# Engineering an antibody Fv against a colicin/pyocin immunity protein

The target is a bacterial colicin/pyocin immunity protein, or one domain of it: MPMTYEEYLDEVTTLITEKYDLEDEAAIALVMAAQDKEYFCPHDDDPALRNLEQAHADARKLFKERQNFLA

The starting Fv, numbered sequentially along each chain, is: VH: EVQLQESGPGLVKPSETLSLTCTVSGFSLSSYAVSWVRQPPGKGLEWLGVMTLKGKARYNSVFKSRLTISKDNSKNQVSLKLSSVTAADTAVYYCARRQFGRRGLAYWGQGTLVTVSS VL: DIVLTQSPDSLAVSLGERATINCRASESLLRFGINRLHWFQQKPGQPPKLLIYRASTRVSGIPDRFSGSGSRTDFTLTISSLQAEDVAVYYCHQRRNNRHTFGGGTKVEIK

Predicted structure:
Amino acid sequence: MPMTYEEYLDEVTTLITEKYDLEDEAAIALVMAAQDKEYFCPHDDDPALRNLEQAHADARKLFKERQNFLA
Amino acid sequence: EVQLQESGPGLVKPSETLSLTCTVSGFSLSSYAVSWVRQPPGKGLEWLGVMTLKGKARYNSVFKSRLTISKDNSKNQVSLKLSSVTAADTAVYYCARRQFGRRGLAYWGQGTLVTVSS
Amino acid sequence: DIVLTQSPDSLAVSLGERATINCRASESLLRFGINRLHWFQQKPGQPPKLLIYRASTRVSGIPDRFSGSGSRTDFTLTISSLQAEDVAVYYCHQRRNNRHTFGGGTKVEIK
Repeated sequence: MPMTYEEYLDEVTTLITEKYDLEDEAAIALVMAAQDKEYFCPHDDDPALRNLEQAHADARKLFKERQNFLA
Repeated sequence: EVQLQESGPGLVKPSETLSLTCTVSGFSLSSYAVSWVRQPPGKGLEWLGVMTLKGKARYNSVFKSRLTISKDNSKNQVSLKLSSVTAADTAVYYCARRQFGRRGLAYWGQGTLVTVSS
Repeated sequence: DIVLTQSPDSLAVSLGERATINCRASESLLRFGINRLHWFQQKPGQPPKLLIYRASTRVSGIPDRFSGSGSRTDFTLTISSLQAEDVAVYYCHQRRNNRHTFGGGTKVEIK
């Protein structure tokens, strides 16, 4: 079964904690901030984006640009 | 196909260091964290720690002073060292990994029994 | 650390009867509308086997008689009609902050 949008956000959150050693609450706040800036809107049109490679790419981008997302 | 395999000596003397290796295949250690879990005979599951993707480890606070987890991405290996062992450290030792899209530990090695005995 | 408390410690159930296992978490496991609690089955001499993830989703190939329910802090694993092959120890599990904890386990036996 395909991953739901909420499961995908949970996956990206998990990867941020695993890749960058953030605590859950910090990773959740970052993902929510990115969502509030409409970062994940392409998922409305293309659930195929919910894959391993994209999840790692999103985790990397959110973390590297976290000051921009949290501003 | 995802596989994890524990290896190491089955017998360790008290006060010495227990050393185990988890060899993985079918995935990259840069893509998934690997946990160590142990189970003393007749007892429950005890999480020891996790090796994260960038090479940092997190440890169960009970074991933190004696425990080192490390990895070698090029060899597809995650290593466990537990120092100053006693009979209480006799257990089956597992390595395990979650499945993409789930948080549960879906993939486990077969486990290796380590007995701490004179 | 999040403590998971399972009850009962052991359970004897007749074949074909219902087995009910409870797990209580010391803090809510709900985030993004997802309960981050998982259930394992472990038979003697085998590694744990993931049965149910995110409280209620069965792993592919797990029989329909296994179901998970509950939310936030209170979770239940139900085996609706116990079979001989279901004799095992069952564990709940969580992994907040990459710090995993397991419940103490519930041993299920045939009465």

All structures and binding outcomes here are computed predictions, and none has been measured experimentally.

## The CDR3 loops and CDR-H1

The first design carries VH p.Gly101Arg in CDR-H3 and is expected to reduce affinity. The glycine backbone forms a hydrogen bond with target Glu11, whereas the arginine cannot be placed reliably. A positive charge might seem to suit a neighboring glutamate, but the loop may need glycine's small size or flexibility. Glycine stays.

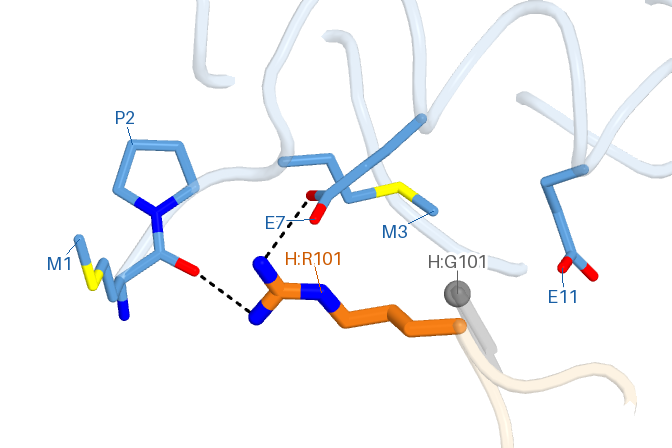
VH p.Gly101Arg near target Met3, Glu7 and Glu11, with the old side chain in gray, the new one in orange and target residues in blue. The close-ups each come from a single predicted structure, whose polar contacts are dashed; the text follows the consensus of the predictions, so the two can differ.

In CDR-L3, VL p.Asn97Tyr leaves predicted binding about the same. Tyrosine keeps the backbone hydrogen bond to target Asp24 and still rests against it. It gives up asparagine's contact with target Glu23 and bond to the Asp24 backbone, gaining packing and a hydrogen bond at target Glu25. The exchange appears even and is not adopted.

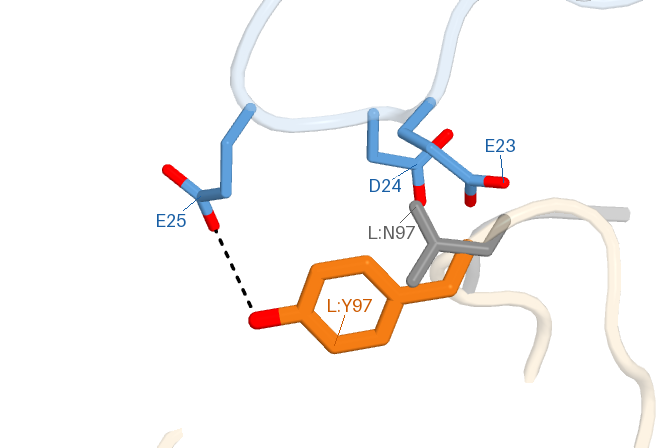
VL p.Asn97Tyr beside target Glu23, Asp24 and Glu25.

VH p.Ser31Asp, in CDR-H1, is predicted to boost binding. Both residues reach target His56 through a backbone hydrogen bond, so the local contact does not explain the gain. Farther away, VL Arg95, Asn97 and Asn98 gain hydrogen bonds to target Thr17, Glu23 and Asp21, respectively, while VL Asn98 loses one to target Thr17. This becomes the best design so far, on which the next mutations are made.

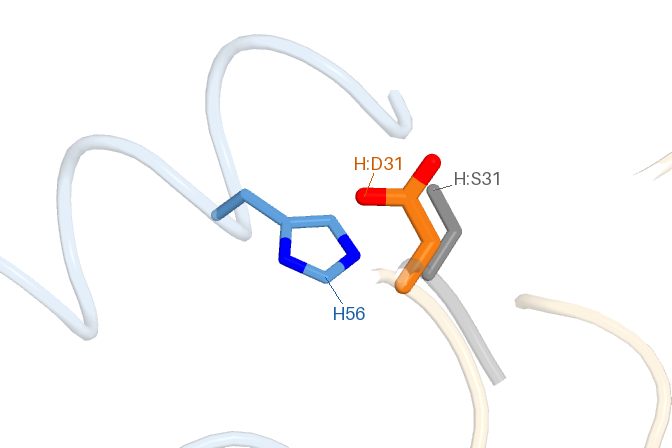
VH p.Ser31Asp beside target His56.

VL p.Asn97Arg is computed to be strongly unfavorable. Asparagine lies against target Glu23 and Asp24 and forms hydrogen bonds with both, but the position of the arginine is uncertain. Since tyrosine was tolerated here, bulk alone is an unlikely cause. Nearby acids are evidently no guarantee that a positive side chain will fit.

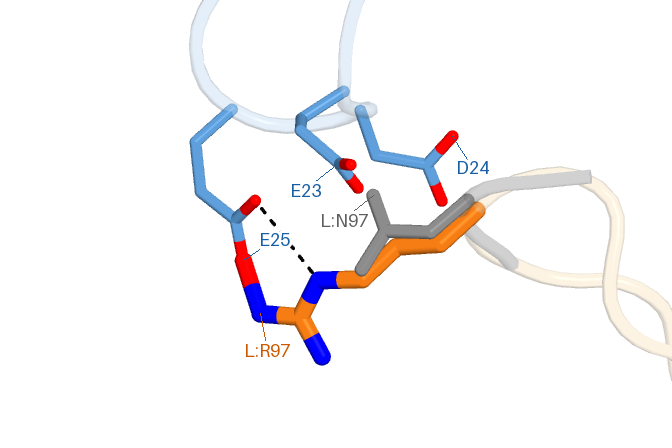
VL p.Asn97Arg beside target Glu23, Asp24 and Glu25.

## The VH contacts around target Glu11 and Glu18

With VH p.Phe100Tyr in CDR-H3, the design comes out far behind in the prediction. Phenylalanine nestles among target Met3, Glu11, Asn51, Leu52 and Ala55, while tyrosine has no dependable placement. The only chemical difference is a hydroxyl, which suggests that this partly nonpolar site lacks either room or a hydrogen-bond partner for it.

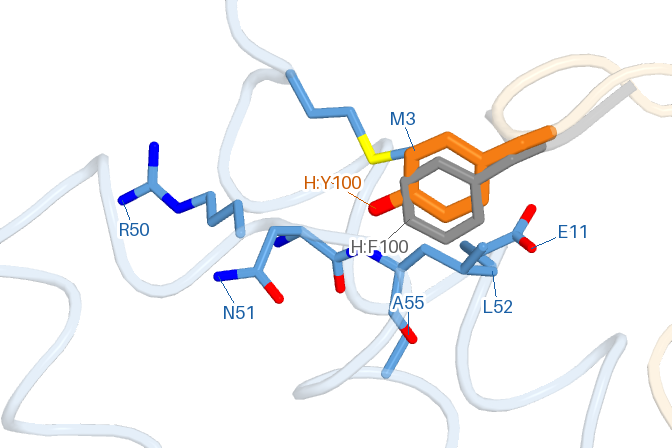
VH p.Phe100Tyr among target Met3, Glu11, Asn51, Leu52 and Ala55.

At the same position, VH p.Phe100Met is predicted to diminish binding. Methionine still touches target Met3 and Leu52 but loses Glu11, Asn51 and Ala55. A flexible hydrophobic chain probably fills this space less well than a flat ring, and new salt bridges from VL Arg31 to target Asp10 and Asp24 do not make up the difference.

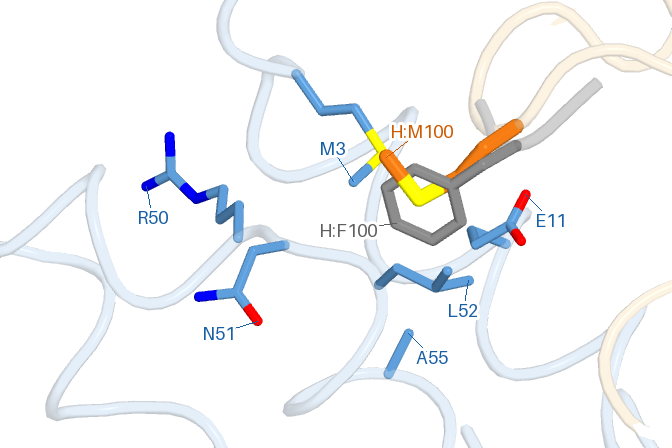
VH p.Phe100Met among target Met3, Glu11, Asn51, Leu52 and Ala55.

Also in CDR-H3, VH p.Arg98Trp is expected to reduce affinity. Arginine forms salt bridges with target Glu11 and Glu18 and lies against Thr14, whereas the uncharged tryptophan makes no lasting contact. The backbone hydrogen bond between VH Leu53 and target Glu18 disappears too, so the arginine may help hold neighboring contacts in place.

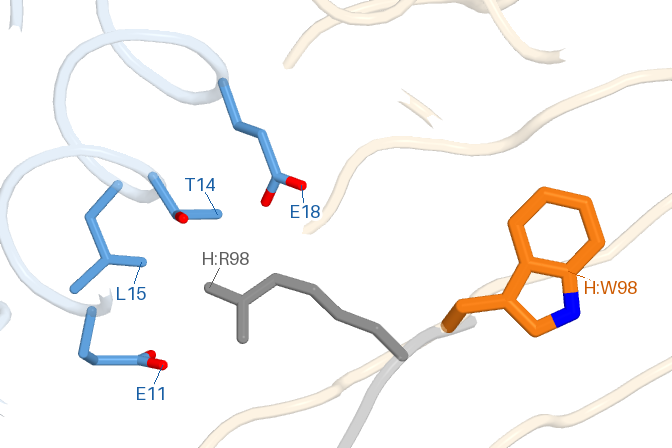
VH p.Arg98Trp facing target Glu11, Thr14, Leu15 and Glu18.

VH p.Leu53Ile, in CDR-H2, is computed to be neutral. Both isomers pack against target Glu18 and Lys19 and share a backbone-to-backbone hydrogen bond with Glu18. Moving the side chain's branch point alters none of this, and leucine is retained.

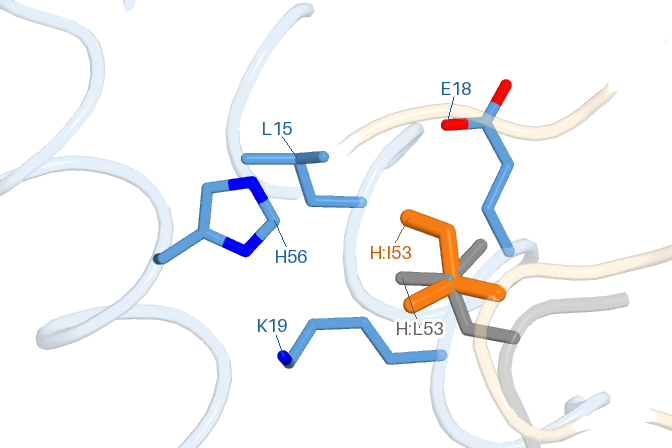
VH p.Leu53Ile near target Leu15, Glu18, Lys19 and His56.

Back in CDR-H3, VH p.Phe100Ile falls behind the best design so far in the prediction. Isoleucine reaches target Glu11 and Leu52 but misses Met3, Asn51 and Ala55. Together with the methionine and tyrosine results, this suggests that the site prefers the shape of an unsubstituted phenyl ring, and that hydrophobicity alone is insufficient. Phenylalanine stays.

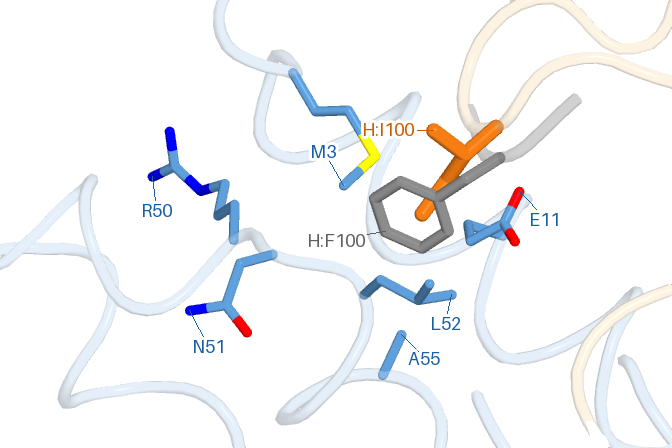
VH p.Phe100Ile among target Met3, Glu11, Asn51, Leu52 and Ala55.

## The loops facing target Asp10, Asp21 and Asp24

The CDR-L3 mutation VL p.Arg99Pro is computed to be unfavorable. Neither residue holds a steady contact with the target, so the effect is probably indirect, with proline constraining the loop's backbone. CDR-H2 gains some contacts, but VL Phe32 loses its packing against target Ile28, and VL Arg36 its salt bridge with target Asp24. The mutation is dropped.

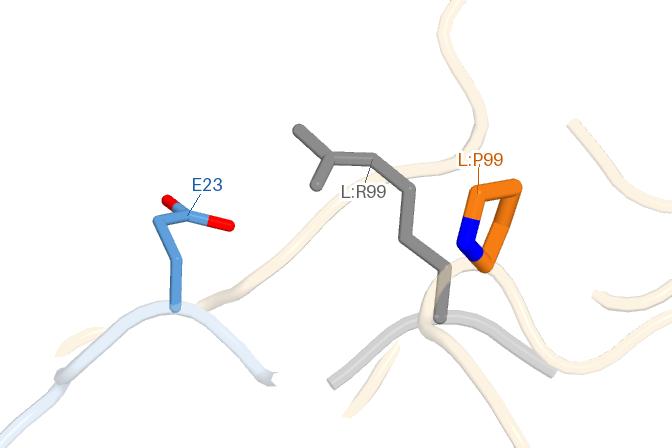
VL p.Arg99Pro near target Glu23.

VH p.Thr52Tyr, in CDR-H2, makes little difference to expected affinity. Threonine only grazes target Glu18 and Asp21, and the larger ring packs against both. Meanwhile, VL gains salt bridges to target Glu25 but loses hydrogen bonds to target Thr17 and Glu23. These changes may cancel, and tyrosine is not carried forward.

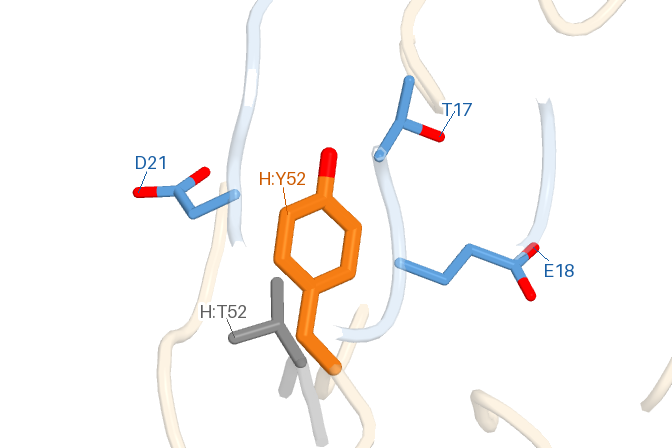
VH p.Thr52Tyr beside target Thr17, Glu18 and Asp21.

VH p.Arg103Gly, in CDR-H3, is expected to enhance affinity greatly. The arginine makes salt bridges with target Asp10 and Asp24 and a hydrogen bond with Thr14, all of which glycine gives up. However, VL Arg31 now forms a salt bridge with target Asp10, bonds to its backbone and packs against target Thr13.

One plausible reading is that too many arginines were competing for this acidic patch, which VL Arg36 also engages, and that removing one lets another settle in. Added loop flexibility could also contribute. A residue with many contacts is thus not necessarily the best occupant of its position. This is now the best design so far.

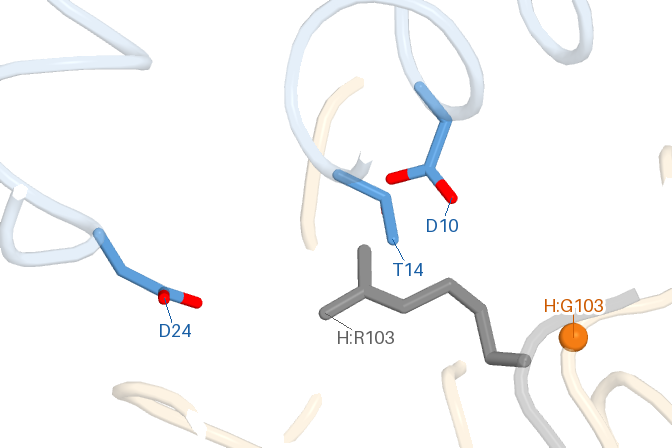
VH p.Arg103Gly facing target Asp10, Thr14 and Asp24.

## The CDR1 and CDR2 loops

On this background, VH p.Leu53Ile again comes out level in the prediction. The backbone bond to target Glu18 and the packing against Glu18 and Lys19 persist. Next door, VH Lys54 loses contact with target Tyr20 and sits close to the like charge of target Lys19. The mutation is set aside.

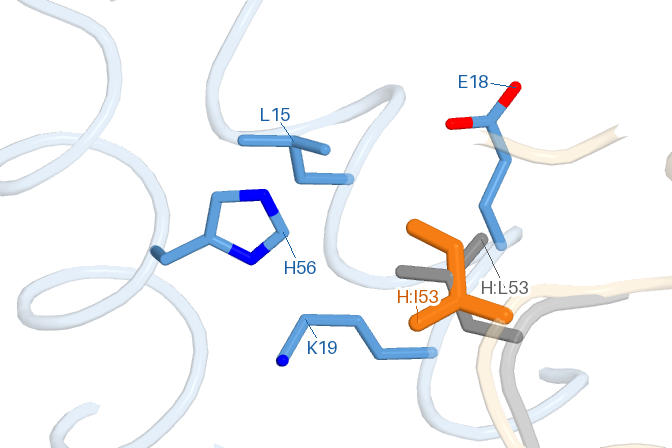
VH p.Leu53Ile near target Leu15, Glu18, Lys19 and His56.

In CDR-H1, VH p.Asp31Tyr has no clear effect on predicted binding. Tyrosine preserves the backbone hydrogen bond to target His56, packs against target Leu52, Glu53 and His56, and adds a hydrogen bond to Glu53. Possibly offsetting this, VH Ala33 loses contact with target Glu18, and VH Lys56 loses a salt bridge with target Asp21. Aspartate stays.

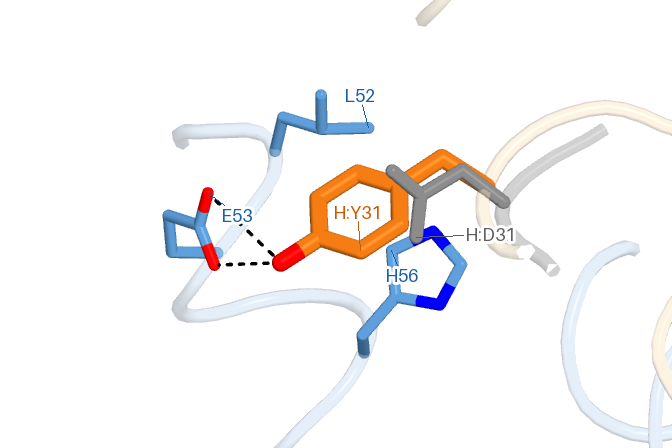
VH p.Asp31Tyr beside target Leu52, Glu53 and His56.

A design combining VH p.Thr52Leu/p.Leu53Ile/p.Lys54Ser in CDR-H2 comes out ahead in the prediction. VH Leu52 packs against target Glu18, which threonine only brushed, and VH Ile53 keeps the contacts of the leucine it replaces. VH Ser54 still touches target Lys19, loses Tyr20 and adds a backbone-to-backbone hydrogen bond with Glu18.

Closer packing, the added bond and the removal of a positive charge beside target Lys19 may all help. Because the mutations arrive together, none can be credited individually, and isoleucine alone was neutral. All three pass into the best design so far.

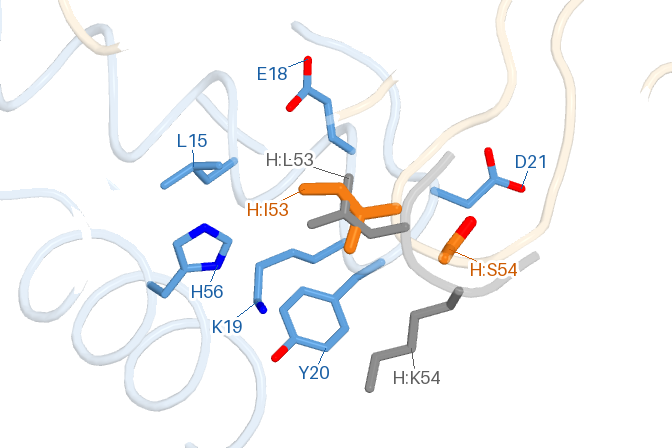
VH p.Leu53Ile/p.Lys54Ser near target Glu18, Lys19, Tyr20 and Asp21.

VL p.Thr57Asn, in CDR-L2, leaves expected affinity essentially unchanged. Neither polar side chain engages the target consistently. VH Ala33 regains contact with target Glu18 without evident benefit, and threonine is kept.

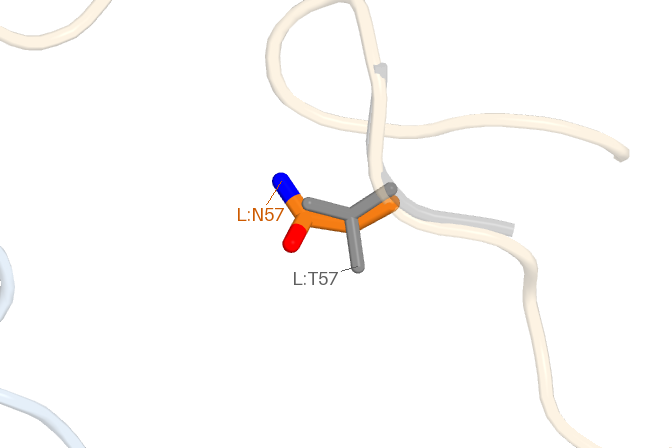
VL p.Thr57Asn, with no target residue close enough to be drawn.

The CDR-H2 mutation VH p.Arg58Lys is computed to be about neutral. Arginine forms salt bridges with target Asp21 and Glu23, while lysine keeps only the one with Glu23. A positive charge here may be enough without arginine's broader reach, but the swap offers no gain and is not adopted.

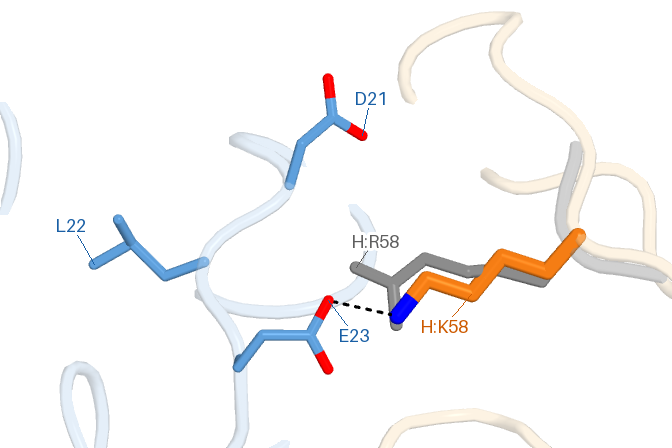
VH p.Arg58Lys facing target Asp21, Leu22 and Glu23.

With VL p.Arg31Thr in CDR-L1, predicted binding roughly matches that of the best design so far. Threonine keeps the packing against target Ile28 but loses arginine's salt bridges to target Asp10 and Asp24 and its contacts with Thr13 and Thr14. Gains elsewhere include a hydrogen bond from VH Ser54 to target Asp21, yet the contacts do not fully explain this tolerance. The result cautions against attributing the benefit of VH Gly103 solely to VL Arg31, which is nonetheless retained.

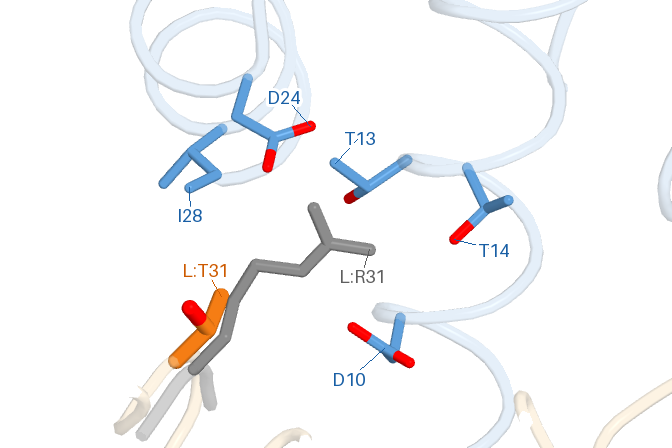
VL p.Arg31Thr among target Asp10, Thr13, Thr14, Asp24 and Ile28.

## The interface as a whole

The best design overall carries VH p.Ser31Asp/p.Thr52Leu/p.Leu53Ile/p.Lys54Ser/p.Arg103Gly with VL unchanged. It comes out far ahead of the starting Fv in the prediction, and its interface is modelled with confidence.

Its sequence is: VH: EVQLQESGPGLVKPSETLSLTCTVSGFSLSDYAVSWVRQPPGKGLEWLGVMLISGKARYNSVFKSRLTISKDNSKNQVSLKLSSVTAADTAVYYCARRQFGRGGLAYWGQGTLVTVSS VL: DIVLTQSPDSLAVSLGERATINCRASESLLRFGINRLHWFQQKPGQPPKLLIYRASTRVSGIPDRFSGSGSRTDFTLTISSLQAEDVAVYYCHQRRNNRHTFGGGTKVEIK

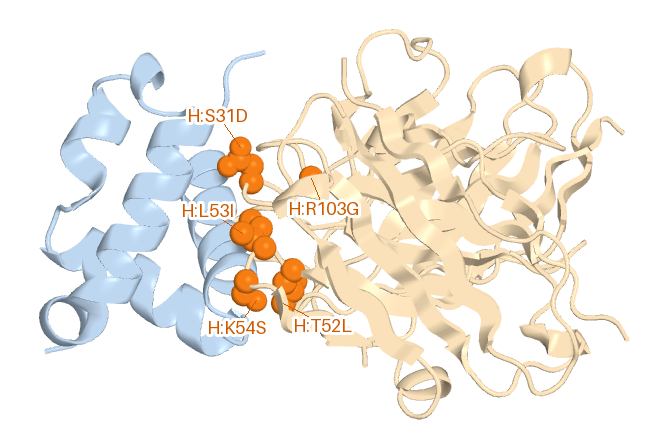
The final complex, with the target in pale blue, the Fv in pale orange and side chains that differ from the start as orange spheres.

The predictions favor a binder that meets this acidic surface with selectively placed positive charges and well-fitted rings. VH Arg98 pairs with target Glu11 and Glu18, and VH Phe100 fills the site around target Met3, Leu52 and Ala55. VL Phe32 covers target Leu9, Ile28, Val31 and Met32, and VL Arg36, Arg54 and Arg95 add salt bridges, although these VL positions were never varied.

In the VH loops, the predictions favor glycine at 101 and 103, and aliphatic residues at 52 and 53 combined with serine at 54, where the backbone pairs with that of target Glu18. They accept aspartate or tyrosine at VH 31, arginine or lysine at VH 58, arginine or threonine at VL 31, and asparagine or tyrosine at VL 97.

They disfavor tyrosine, methionine or isoleucine at VH 100, tryptophan at VH 98 and proline at VL 99. Despite the target's many acids, they also disfavor arginine at VH 101, VH 103 and VL 97, which suggests that the placement of positive charge matters more than its amount.